Scientist: The target is a peptidase S24/S26A/S26B/S26C domain-containing protein from Ketobacter sp., possibly just one domain of it.

Target sequence: MNVIERLIGIFKVNGKSMLPILAEGDFVITSRLLSKIRSNDLVVVEHPVYGRLVKRVLEVSNDNRLWLCGNNTSSLTPEKIGWINAEDIKGKVYFSIKK

Starting binder, an 80-residue minibinder: DDVNEFTDEDVEELAKALKNFLKKAKKKGLGGKEVEKILKKMAKQPKNDVKKVRKLIKEFFKELEKSGKLKAFLRKIRAQ

Folding the sequences together gives this model.
């Protein structure tokens, strides 16, 4: 089995929280490869309260938790999202495909 | 949820979007023969399903990484 096959995710964007960079119906291609996640990266995470989110990384803590934000004022605030643990990260967005 | 996993219902939409994306990349000179290779495979595939489309995307990444083009490709498409 190819490791790359297990690590690539494909998701369809729902809603407007990441406008203008991601629009409803766009597809995002993610990877779970062990590349370092850095500020300004986009990530897909599974949130225990808010479900599956795509957000921008504001900060990476020393113990590799993520502080996240949306791309516009209609998005959940970082404070409502809270720190995201590594186990909840579905993958880093490599690129998007406009529908 | 901000995103959902793509499903069988999304397959043809994604395949069409991927094809258009690769055609635009080719027009801009991005990705070279790796883009052309995937477009040729898509043209020879009469039907799409989740497994086939996922395999095409994974093959594309693998070809770009093998040729050393992946990082440059990603940087340039993100600038678009």
């Amino acid at each position: 089995m190819n490791v790359i096959e297990r690590l690539i995710g494909i998701f369809k964007v729902n809603g407007k929280s990441m406008l203008p960079i991601l629009a409803e119906g766009d597809f995002v291609i993610t990877s779970r490869l062990l590349s370092k996640i850095r500020s300004n990266d986009l990530v897909v995470v599974e949130h225990p309260v808010y479900g599956r989110l795509v957000k921008r990384v504001l900060e990476v803590s020393n113990d590799n938790r993520l502080w996240l934000c949306g791309n516009n004022t209609s998005s959940l605030t970082p404070e409502k999202i809270g720190w995201i643990n590594a186990e909840d990260i579905k993958g880093k967005v490599y690129f998007s495909i406009k529908k | 949820d901000d995103v959902n996993e793509f499903t069988d219902e999304d397959v043809e939409e994604l395949a069409k979007a991927l094809k258009n994306f690769l055609k635009k990349a080719k027009k801009k000179g991005l990705g070279g023969k790796e883009v052309e290779k995937i477009l040729k495979k898509m043209a020879k595939q009469p039907k799409n399903d989740v497994k086939k489309v996922r395999k095409l995307i994974k093959e594309f990444f693998k070809e770009l990484e093998k040729s050393g083009k992946l990082k440059a490709f990603l940087r340039k498409i993100r600038a678009q």

Where does it sit?

Colleague: The binder's N-terminal loop runs along the target strand from Ile10 to Val13 and reaches target Arg52 to Lys55. Its helices cover a hydrophobic face that includes target Ile8, Phe27, Ile29, Tyr94 and Phe95. All the structures and binding outcomes here are computed from models of the complex, not measured.

Scientist: Is the binder worse after p.Leu14Phe + p.Lys58Ala + p.Ile77Lys than it starts out?

Colleague: No, it's predicted to bind better, and this becomes the current lead. Binder Leu14 rests only on target Phe27, whereas the larger Phe14 also reaches Ile10, Ile29 and Ile97. Binder position 58 gives up target Ile8, and position 77 nearly leaves target Phe95. Fuller hydrophobic packing at 14 is a plausible cause, though the mutations arrive together.

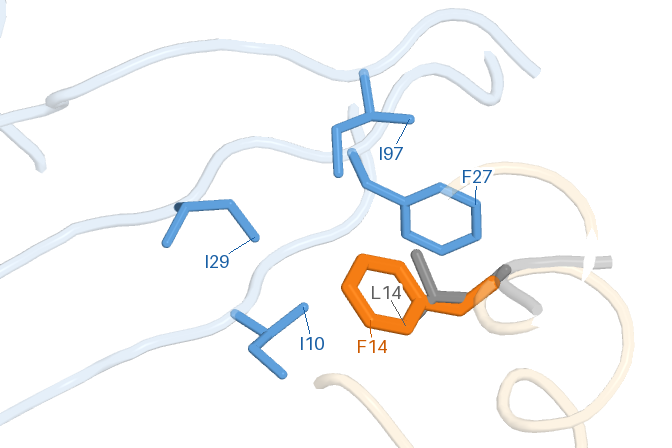
Close-up of p.Leu14Phe with target Ile10, Phe27, Ile29 and Ile97, showing the old side chain in gray, the new one in orange and target residues in blue. Only one of the repeated predictions is pictured each time, with dashes for its possible hydrogen bonds; the text follows the consensus of the predictions, so the two can differ.

Scientist: Tell me whether p.Asp1Asn + p.Phe6Tyr + p.Phe14Val affects binding.

Colleague: It seems to: predicted binding weakens, so the lead stays. Binder Asn1 keeps the aspartate's hydrogen bonds, and Tyr6 still lies against target Ile10 and Phe27. The small Val14 retains only target Phe27, making it the likeliest cause.

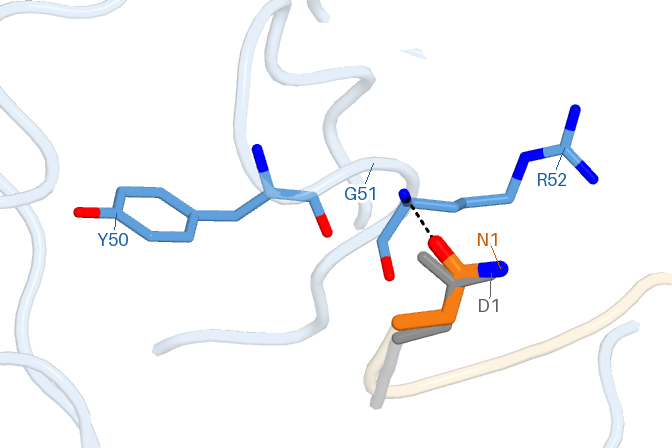
Close-up of p.Asp1Asn with target Tyr50, Gly51 and Arg52.

Scientist: Which direction does binding move with p.Asn4Thr?

Colleague: Nowhere; the prediction stays flat and the lead is unchanged. Binder position 4 pairs with target Lys12 backbone to backbone, which either residue can do. Threonine's added contact with target Asn14 brings no evident gain.

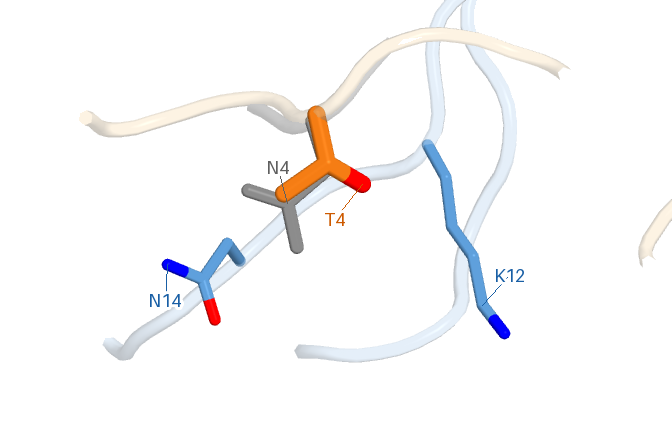
Close-up of p.Asn4Thr with target Lys12 and Asn14.

Scientist: Is p.Val3Lys + p.Ala17Ile + p.Lys62Arg an improvement?

Colleague: No, it's a large predicted regression, and it's dropped. The model can't place this binder reliably, so there are no new contacts to read. In the lead, binder Val3 nestles among target Phe11, Val13 and Val54, beside Arg52, where a positive charge would probably be unwelcome. Binder Ala17 only grazes the target and Lys62 has no stable contact, but neither mutation can be cleared.

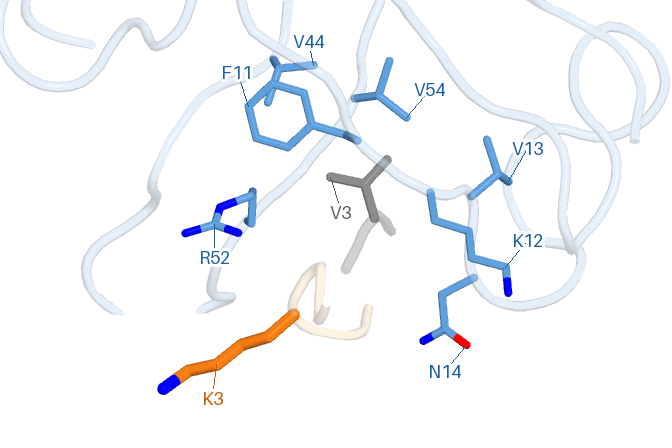
Close-up of p.Val3Lys, laid onto the earlier design's pose, with target Phe11, Val13, Arg52 and Val54.

Scientist: What's the binding outcome of p.Val3Ile + p.Asn4Asp + p.Lys62Ser?

Colleague: No meaningful shift is predicted, so the lead holds. Binder Ile3 occupies much the same hydrophobic spot as valine, Asp4 preserves the backbone pairing with target Lys12, and position 62 remains off the interface.

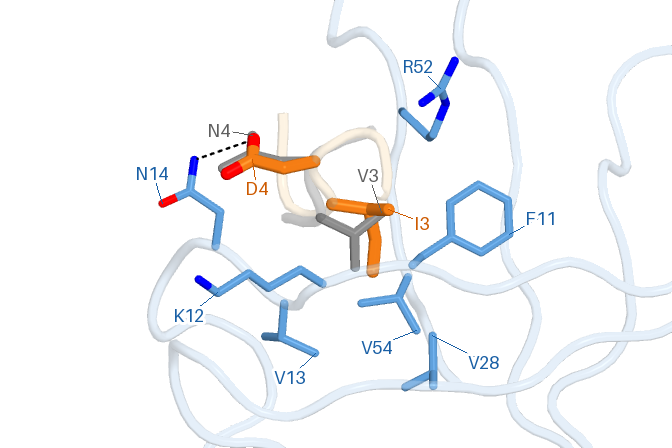
Close-up of p.Val3Ile + p.Asn4Asp with target Phe11, Lys12, Val13, Asn14, Arg52 and Val54.

Scientist: Is the binder worse than the current lead after p.Phe61Asp?

Colleague: Yes, it's predicted to bind worse and isn't kept. Binder Phe61, in the third helix, covers target Ile8, Ile29, Tyr94 and Phe95. Aspartate hydrogen-bonds to Tyr94 but leaves the others, and binder Phe21 loses its packing too. That bond apparently can't repay putting a charge on an oily surface.

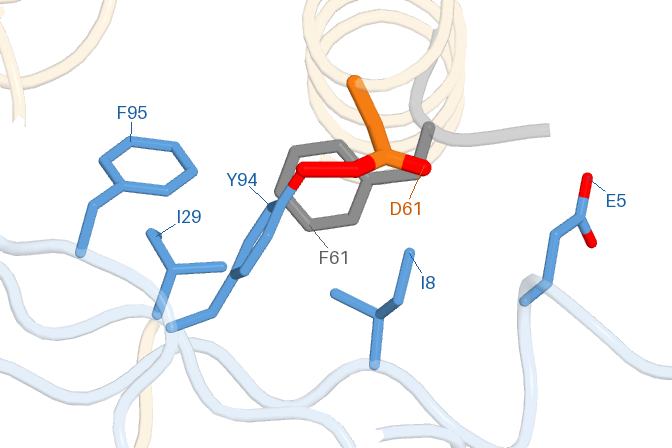
Close-up of p.Phe61Asp with target Ile8, Ile29, Tyr94 and Phe95.

Scientist: Tell me whether p.Asp1Ala + p.Asp2Glu + p.Phe61Leu affects binding.

Colleague: It doesn't appear to in the model, so the lead stands. Binder Glu2 loses the aspartate's salt bridge to target Lys55 and its bonds to Ser17, Arg52 and Val54. However, the backbones of binder Ala1 and Val3 pick up those last three partners, which may compensate. Binder Leu61 covers less than phenylalanine but keeps hydrophobic contact with target Tyr94 and Phe95.

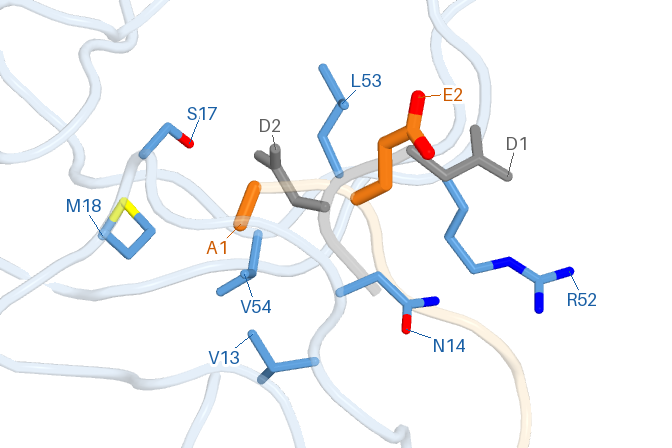
Close-up of p.Asp1Ala + p.Asp2Glu with target Asn14, Ser17, Arg52 and Val54.

Scientist: Which direction does binding move with p.Phe14Asp + p.Ile57Trp + p.Phe61Leu?

Colleague: Sharply downward in the prediction, with no trustworthy placement, so it's discarded. Binder Leu61 is tolerated in the previous variant, which points toward the other two. Asp14 would bring charge to a hydrophobic patch, and Trp57 may be too bulky where binder Ile57 fits against target Ile8, Ile10 and Ile29.

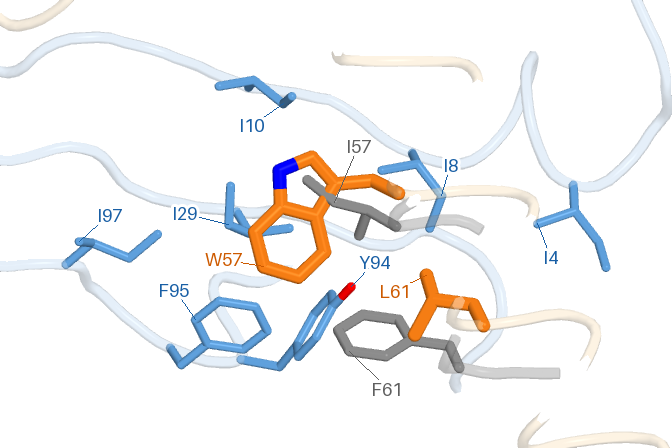
Close-up of p.Ile57Trp + p.Phe61Leu with target Ile8, Ile10, Ile29, Tyr94 and Phe95.

Scientist: Does p.Phe14Ala represent an improvement?

Colleague: No, a predicted regression, and the lead keeps Phe14. Alanine touches target Phe27 but can't reach Ile10, Ile29 or Ile97. This lone mutation shows that the ring matters in the model, probably by filling the space between them.

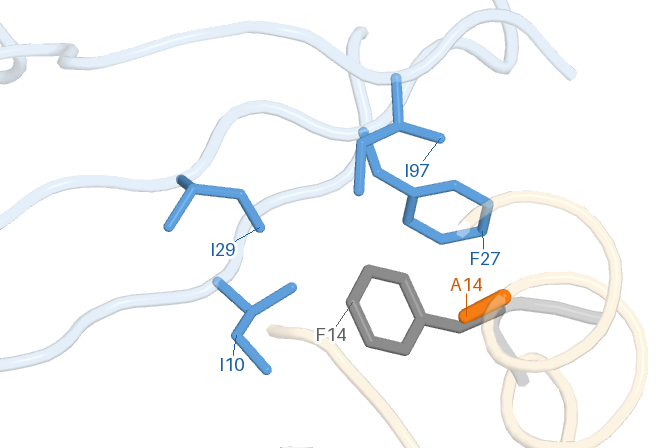
Close-up of p.Phe14Ala with target Ile10, Phe27, Ile29 and Ile97.

Scientist: What's the outcome of p.Asn4Phe + p.Leu18Lys + p.Leu70Asn?

Colleague: A large reduction in predicted binding, so none is carried forward. Binder Phe4 keeps the backbone pairing and adds contact with target Asn14. Binder Leu18 leans on target Ile97, and lysine loses that. Position 70 has no lasting target contact either way, though a polar residue there might unsettle the binder's own packing. The contacts alone hardly explain so big a fall.

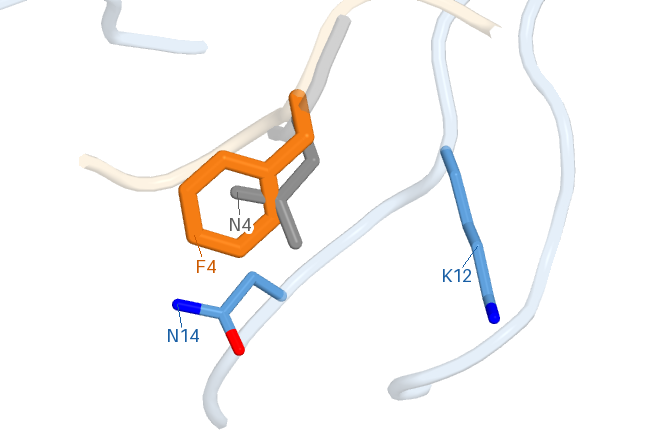
Close-up of p.Asn4Phe with target Lys12 and Asn14.

Scientist: Is the binder worse after p.Phe14Leu + p.Leu18Met + p.Leu70Tyr?

Colleague: Yes, it's expected to bind worse, and the lead remains. Binder Met18 still meets target Ile97, and Tyr70 gains target Tyr94. But Leu14 falls short of target Ile29 and Ile97, again suggesting that this position needs the ring's reach.

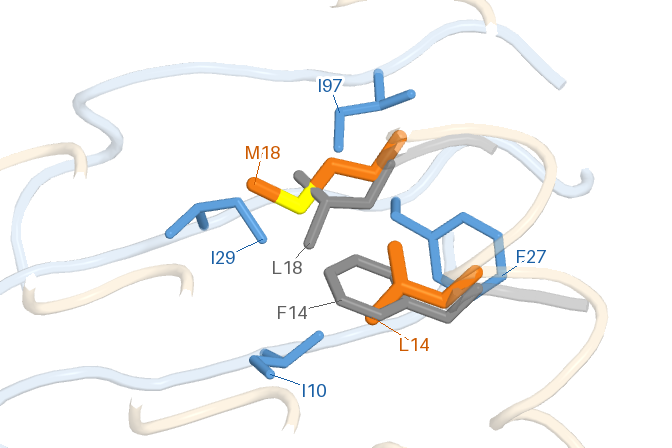
Close-up of p.Phe14Leu + p.Leu18Met with target Ile10, Phe27, Ile29 and Ile97.

Scientist: Tell me whether p.Phe6Leu affects binding.

Colleague: It seems to: predicted binding improves, making this the current lead. Binder Leu6 keeps target Ile10 and Phe27 and makes a backbone hydrogen bond to Ile10, although that bond also appears in weaker variants. Binder Val3 gains target Val44, binder Glu5 gains Phe11, and binder Ala17 gains Phe27. The smaller side chain may let the loop and first helix settle closer.

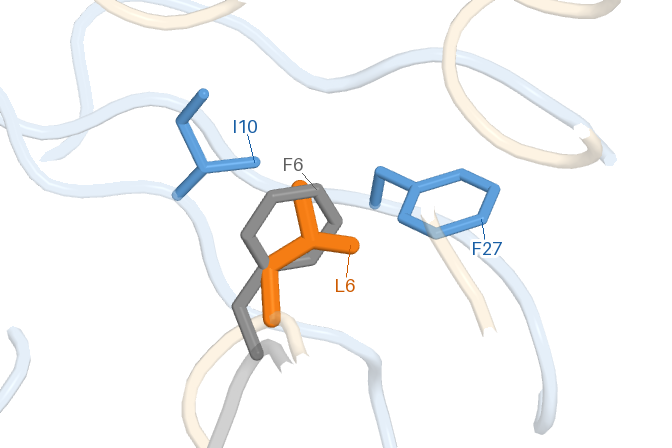
Close-up of p.Phe6Leu with target Ile10 and Phe27.

Scientist: Which direction does binding move with p.Asn4Thr on this lead?

Colleague: Again the prediction is flat, so Asn4 stays. Binder Thr4 keeps the pairing with target Lys12 and hydrogen-bonds to target Asn14, while binder Asp1 loses its bond to Asn14. It looks like an even trade.

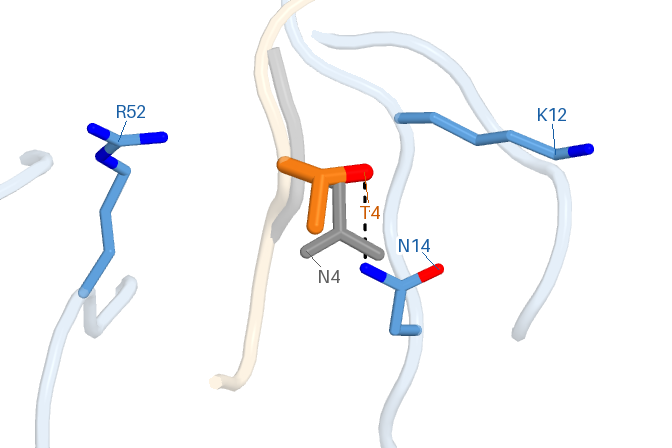
Close-up of p.Asn4Thr with target Lys12, Asn14 and Arg52.

Scientist: Is p.Val3Leu + p.Val53Phe + p.Ala79Pro an improvement?

Colleague: Yes, a predicted improvement, and all three enter the current lead. Binder Leu3 gives up target Lys12 but extends to Val28, apparently filling its pocket more deeply. Near the C terminus, where Ala79 has no stable contact, Pro79 sits on target Leu22, Leu42, Val93 and Phe95. Position 53 only brushes target Ile10, before and after. Leu3 and Pro79 are both plausible contributors, but neither is isolated.

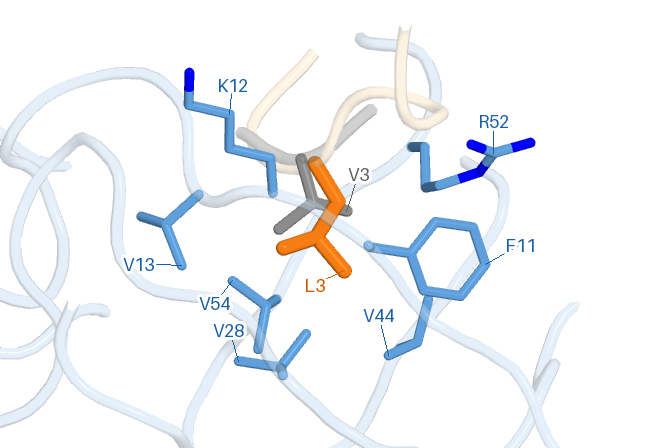
Close-up of p.Val3Leu with target Phe11, Val13, Val28, Val44, Arg52 and Val54.

Scientist: What's the outcome of p.Ala58Leu?

Colleague: No meaningful shift in the prediction, so Ala58 is retained. Alanine touches target Ile4 and Glu5, and leucine only Ile4. Extra bulk against this target helix seems to buy nothing.

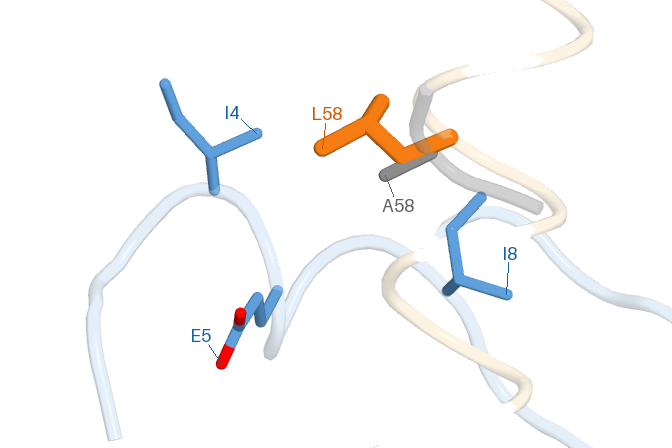
Close-up of p.Ala58Leu with target Ile4, Glu5 and Ile8.

Scientist: Is the binder worse after p.Leu3Val + p.Phe14Leu + p.Pro79Ala?

Colleague: Yes, it's modelled as binding worse, so the lead is unchanged. Each reversion sheds hydrophobic packing: binder Val3 loses target Val28 and Val44, Leu14 loses target Ile29 and Ile97, and Ala79 lets go altogether. Their shares of the loss can't be separated.

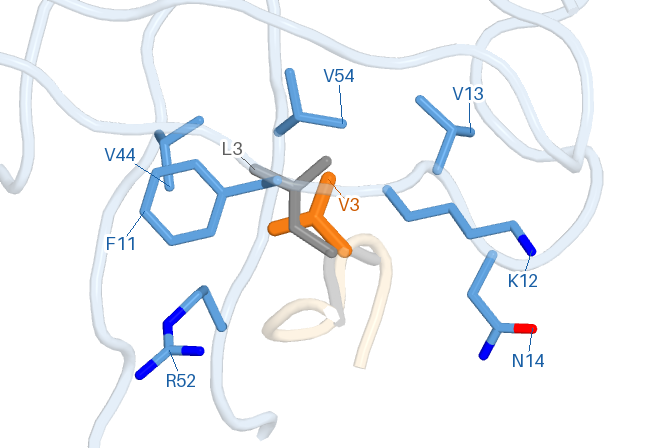
Close-up of p.Leu3Val with target Phe11, Val13, Val44, Arg52 and Val54.

Scientist: Tell me whether p.Leu18Lys + p.Ala58Val + p.Pro79Ile affects binding.

Colleague: It seems to: predicted binding weakens greatly, and the variant is set aside. Binder Val58 trades target Glu5 for Ile8, and Ile79 shifts from target Leu22 and Phe95 to Ile21 and Ser96. Binder Lys18 again abandons target Ile97, while binder Phe14 slips off Ile29 and Ile97. Both variants with Lys18 fall steeply, which suggests charge there disrupts this patch, though it never appears alone.

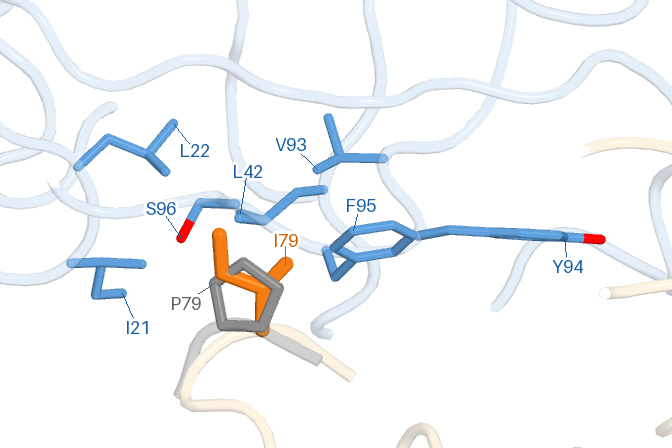
Close-up of p.Pro79Ile with target Ile21, Leu22, Leu42, Val93, Phe95 and Ser96.

Scientist: Which direction does binding move with p.Asp2Ser + p.Phe53Trp + p.Leu74Ile?

Colleague: Downward, the model predicts, so the lead holds. Binder Ser2 keeps only the backbone pairing with target Asn14, losing the bonds to Arg52 and Val54 and the salt bridge to Lys55. Binder Trp53 still just skims target Ile10, and Ile74 keeps target Tyr94. Position 2 is the likeliest cause, with neighbours perhaps compensating less well than they do for Glu2.

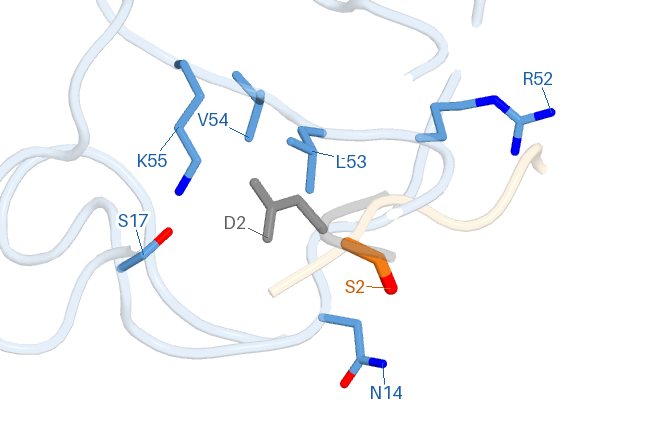
Close-up of p.Asp2Ser with target Asn14, Ser17, Arg52, Val54 and Lys55.

Scientist: Does p.Asp2Phe + p.Leu3Tyr + p.Arg54His represent an improvement?

Colleague: No, a predicted regression, and it isn't adopted. Binder Phe2 loses all the aspartate's polar bonds, Tyr3 touches only target Lys12 and Val13, and binder Asn4 loses its backbone pairing. The two rings seem to pry the loop away. Binder His54 keeps arginine's hydrogen bond to the backbone of target Ile8, but not the one to target Glu5.

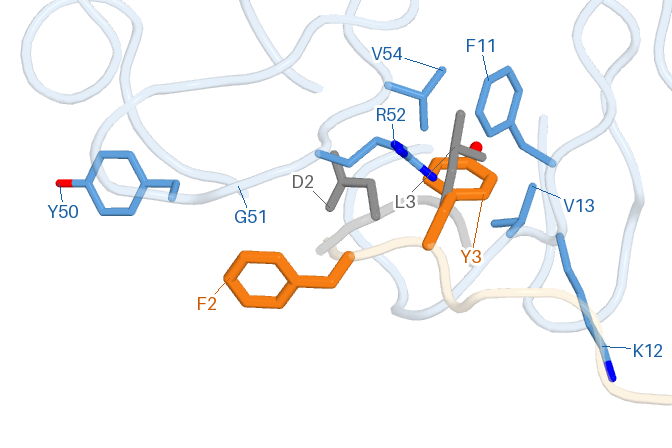
Close-up of p.Asp2Phe + p.Leu3Tyr with target Phe11, Lys12, Val13, Arg52 and Val54.

Scientist: Which design comes out best overall?

Colleague: The one carrying p.Val3Leu + p.Phe6Leu + p.Leu14Phe + p.Val53Phe + p.Lys58Ala + p.Ile77Lys + p.Ala79Pro. It's predicted to bind far better than the start, with a confidently modelled interface.

Its sequence is: DDLNELTDEDVEEFAKALKNFLKKAKKKGLGGKEVEKILKKMAKQPKNDVKKFRKLIAEFFKELEKSGKLKAFLRKKRPQ

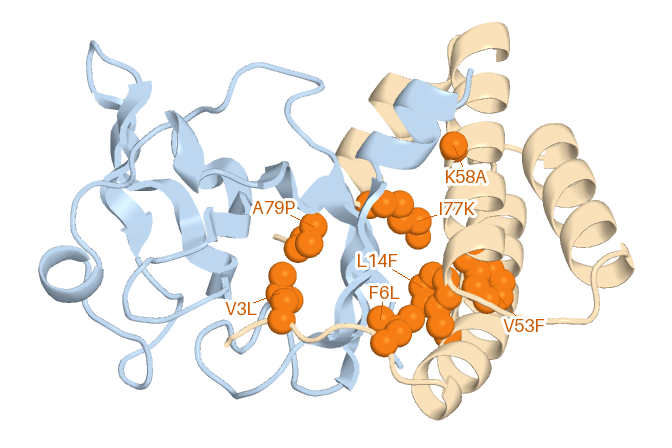
The whole final complex, with the target in pale blue, the binder in pale orange and side chains that differ from the start as orange spheres.

Scientist: So what does this target want from a binder?

Colleague: The predictions favor a loop paired with the target's strand, backed by helices covering its hydrophobic face. In the binder's loop, they favor Asp2 for target Lys55 and the nearby backbone, a branched aliphatic residue at 3 for the pocket around target Val13 and Val54, and leucine over phenylalanine at 6. Position 4 works through its backbone and accepts small polar residues.

On the helices, they favor Phe14 across target Ile10, Phe27, Ile29 and Ile97, with hydrophobic residues at binder 18, 57 and 61. Alanine suffices at 58. The best design also sets Pro79 against target Leu42 and Phe95, although its separate contribution is unknown.

They disfavor shrinking binder position 14 or putting a charge at 61. With less certainty, since those mutations come in groups, they also argue against charge at 3, 14 or 18, and bulky rings at 2, 3 or 57.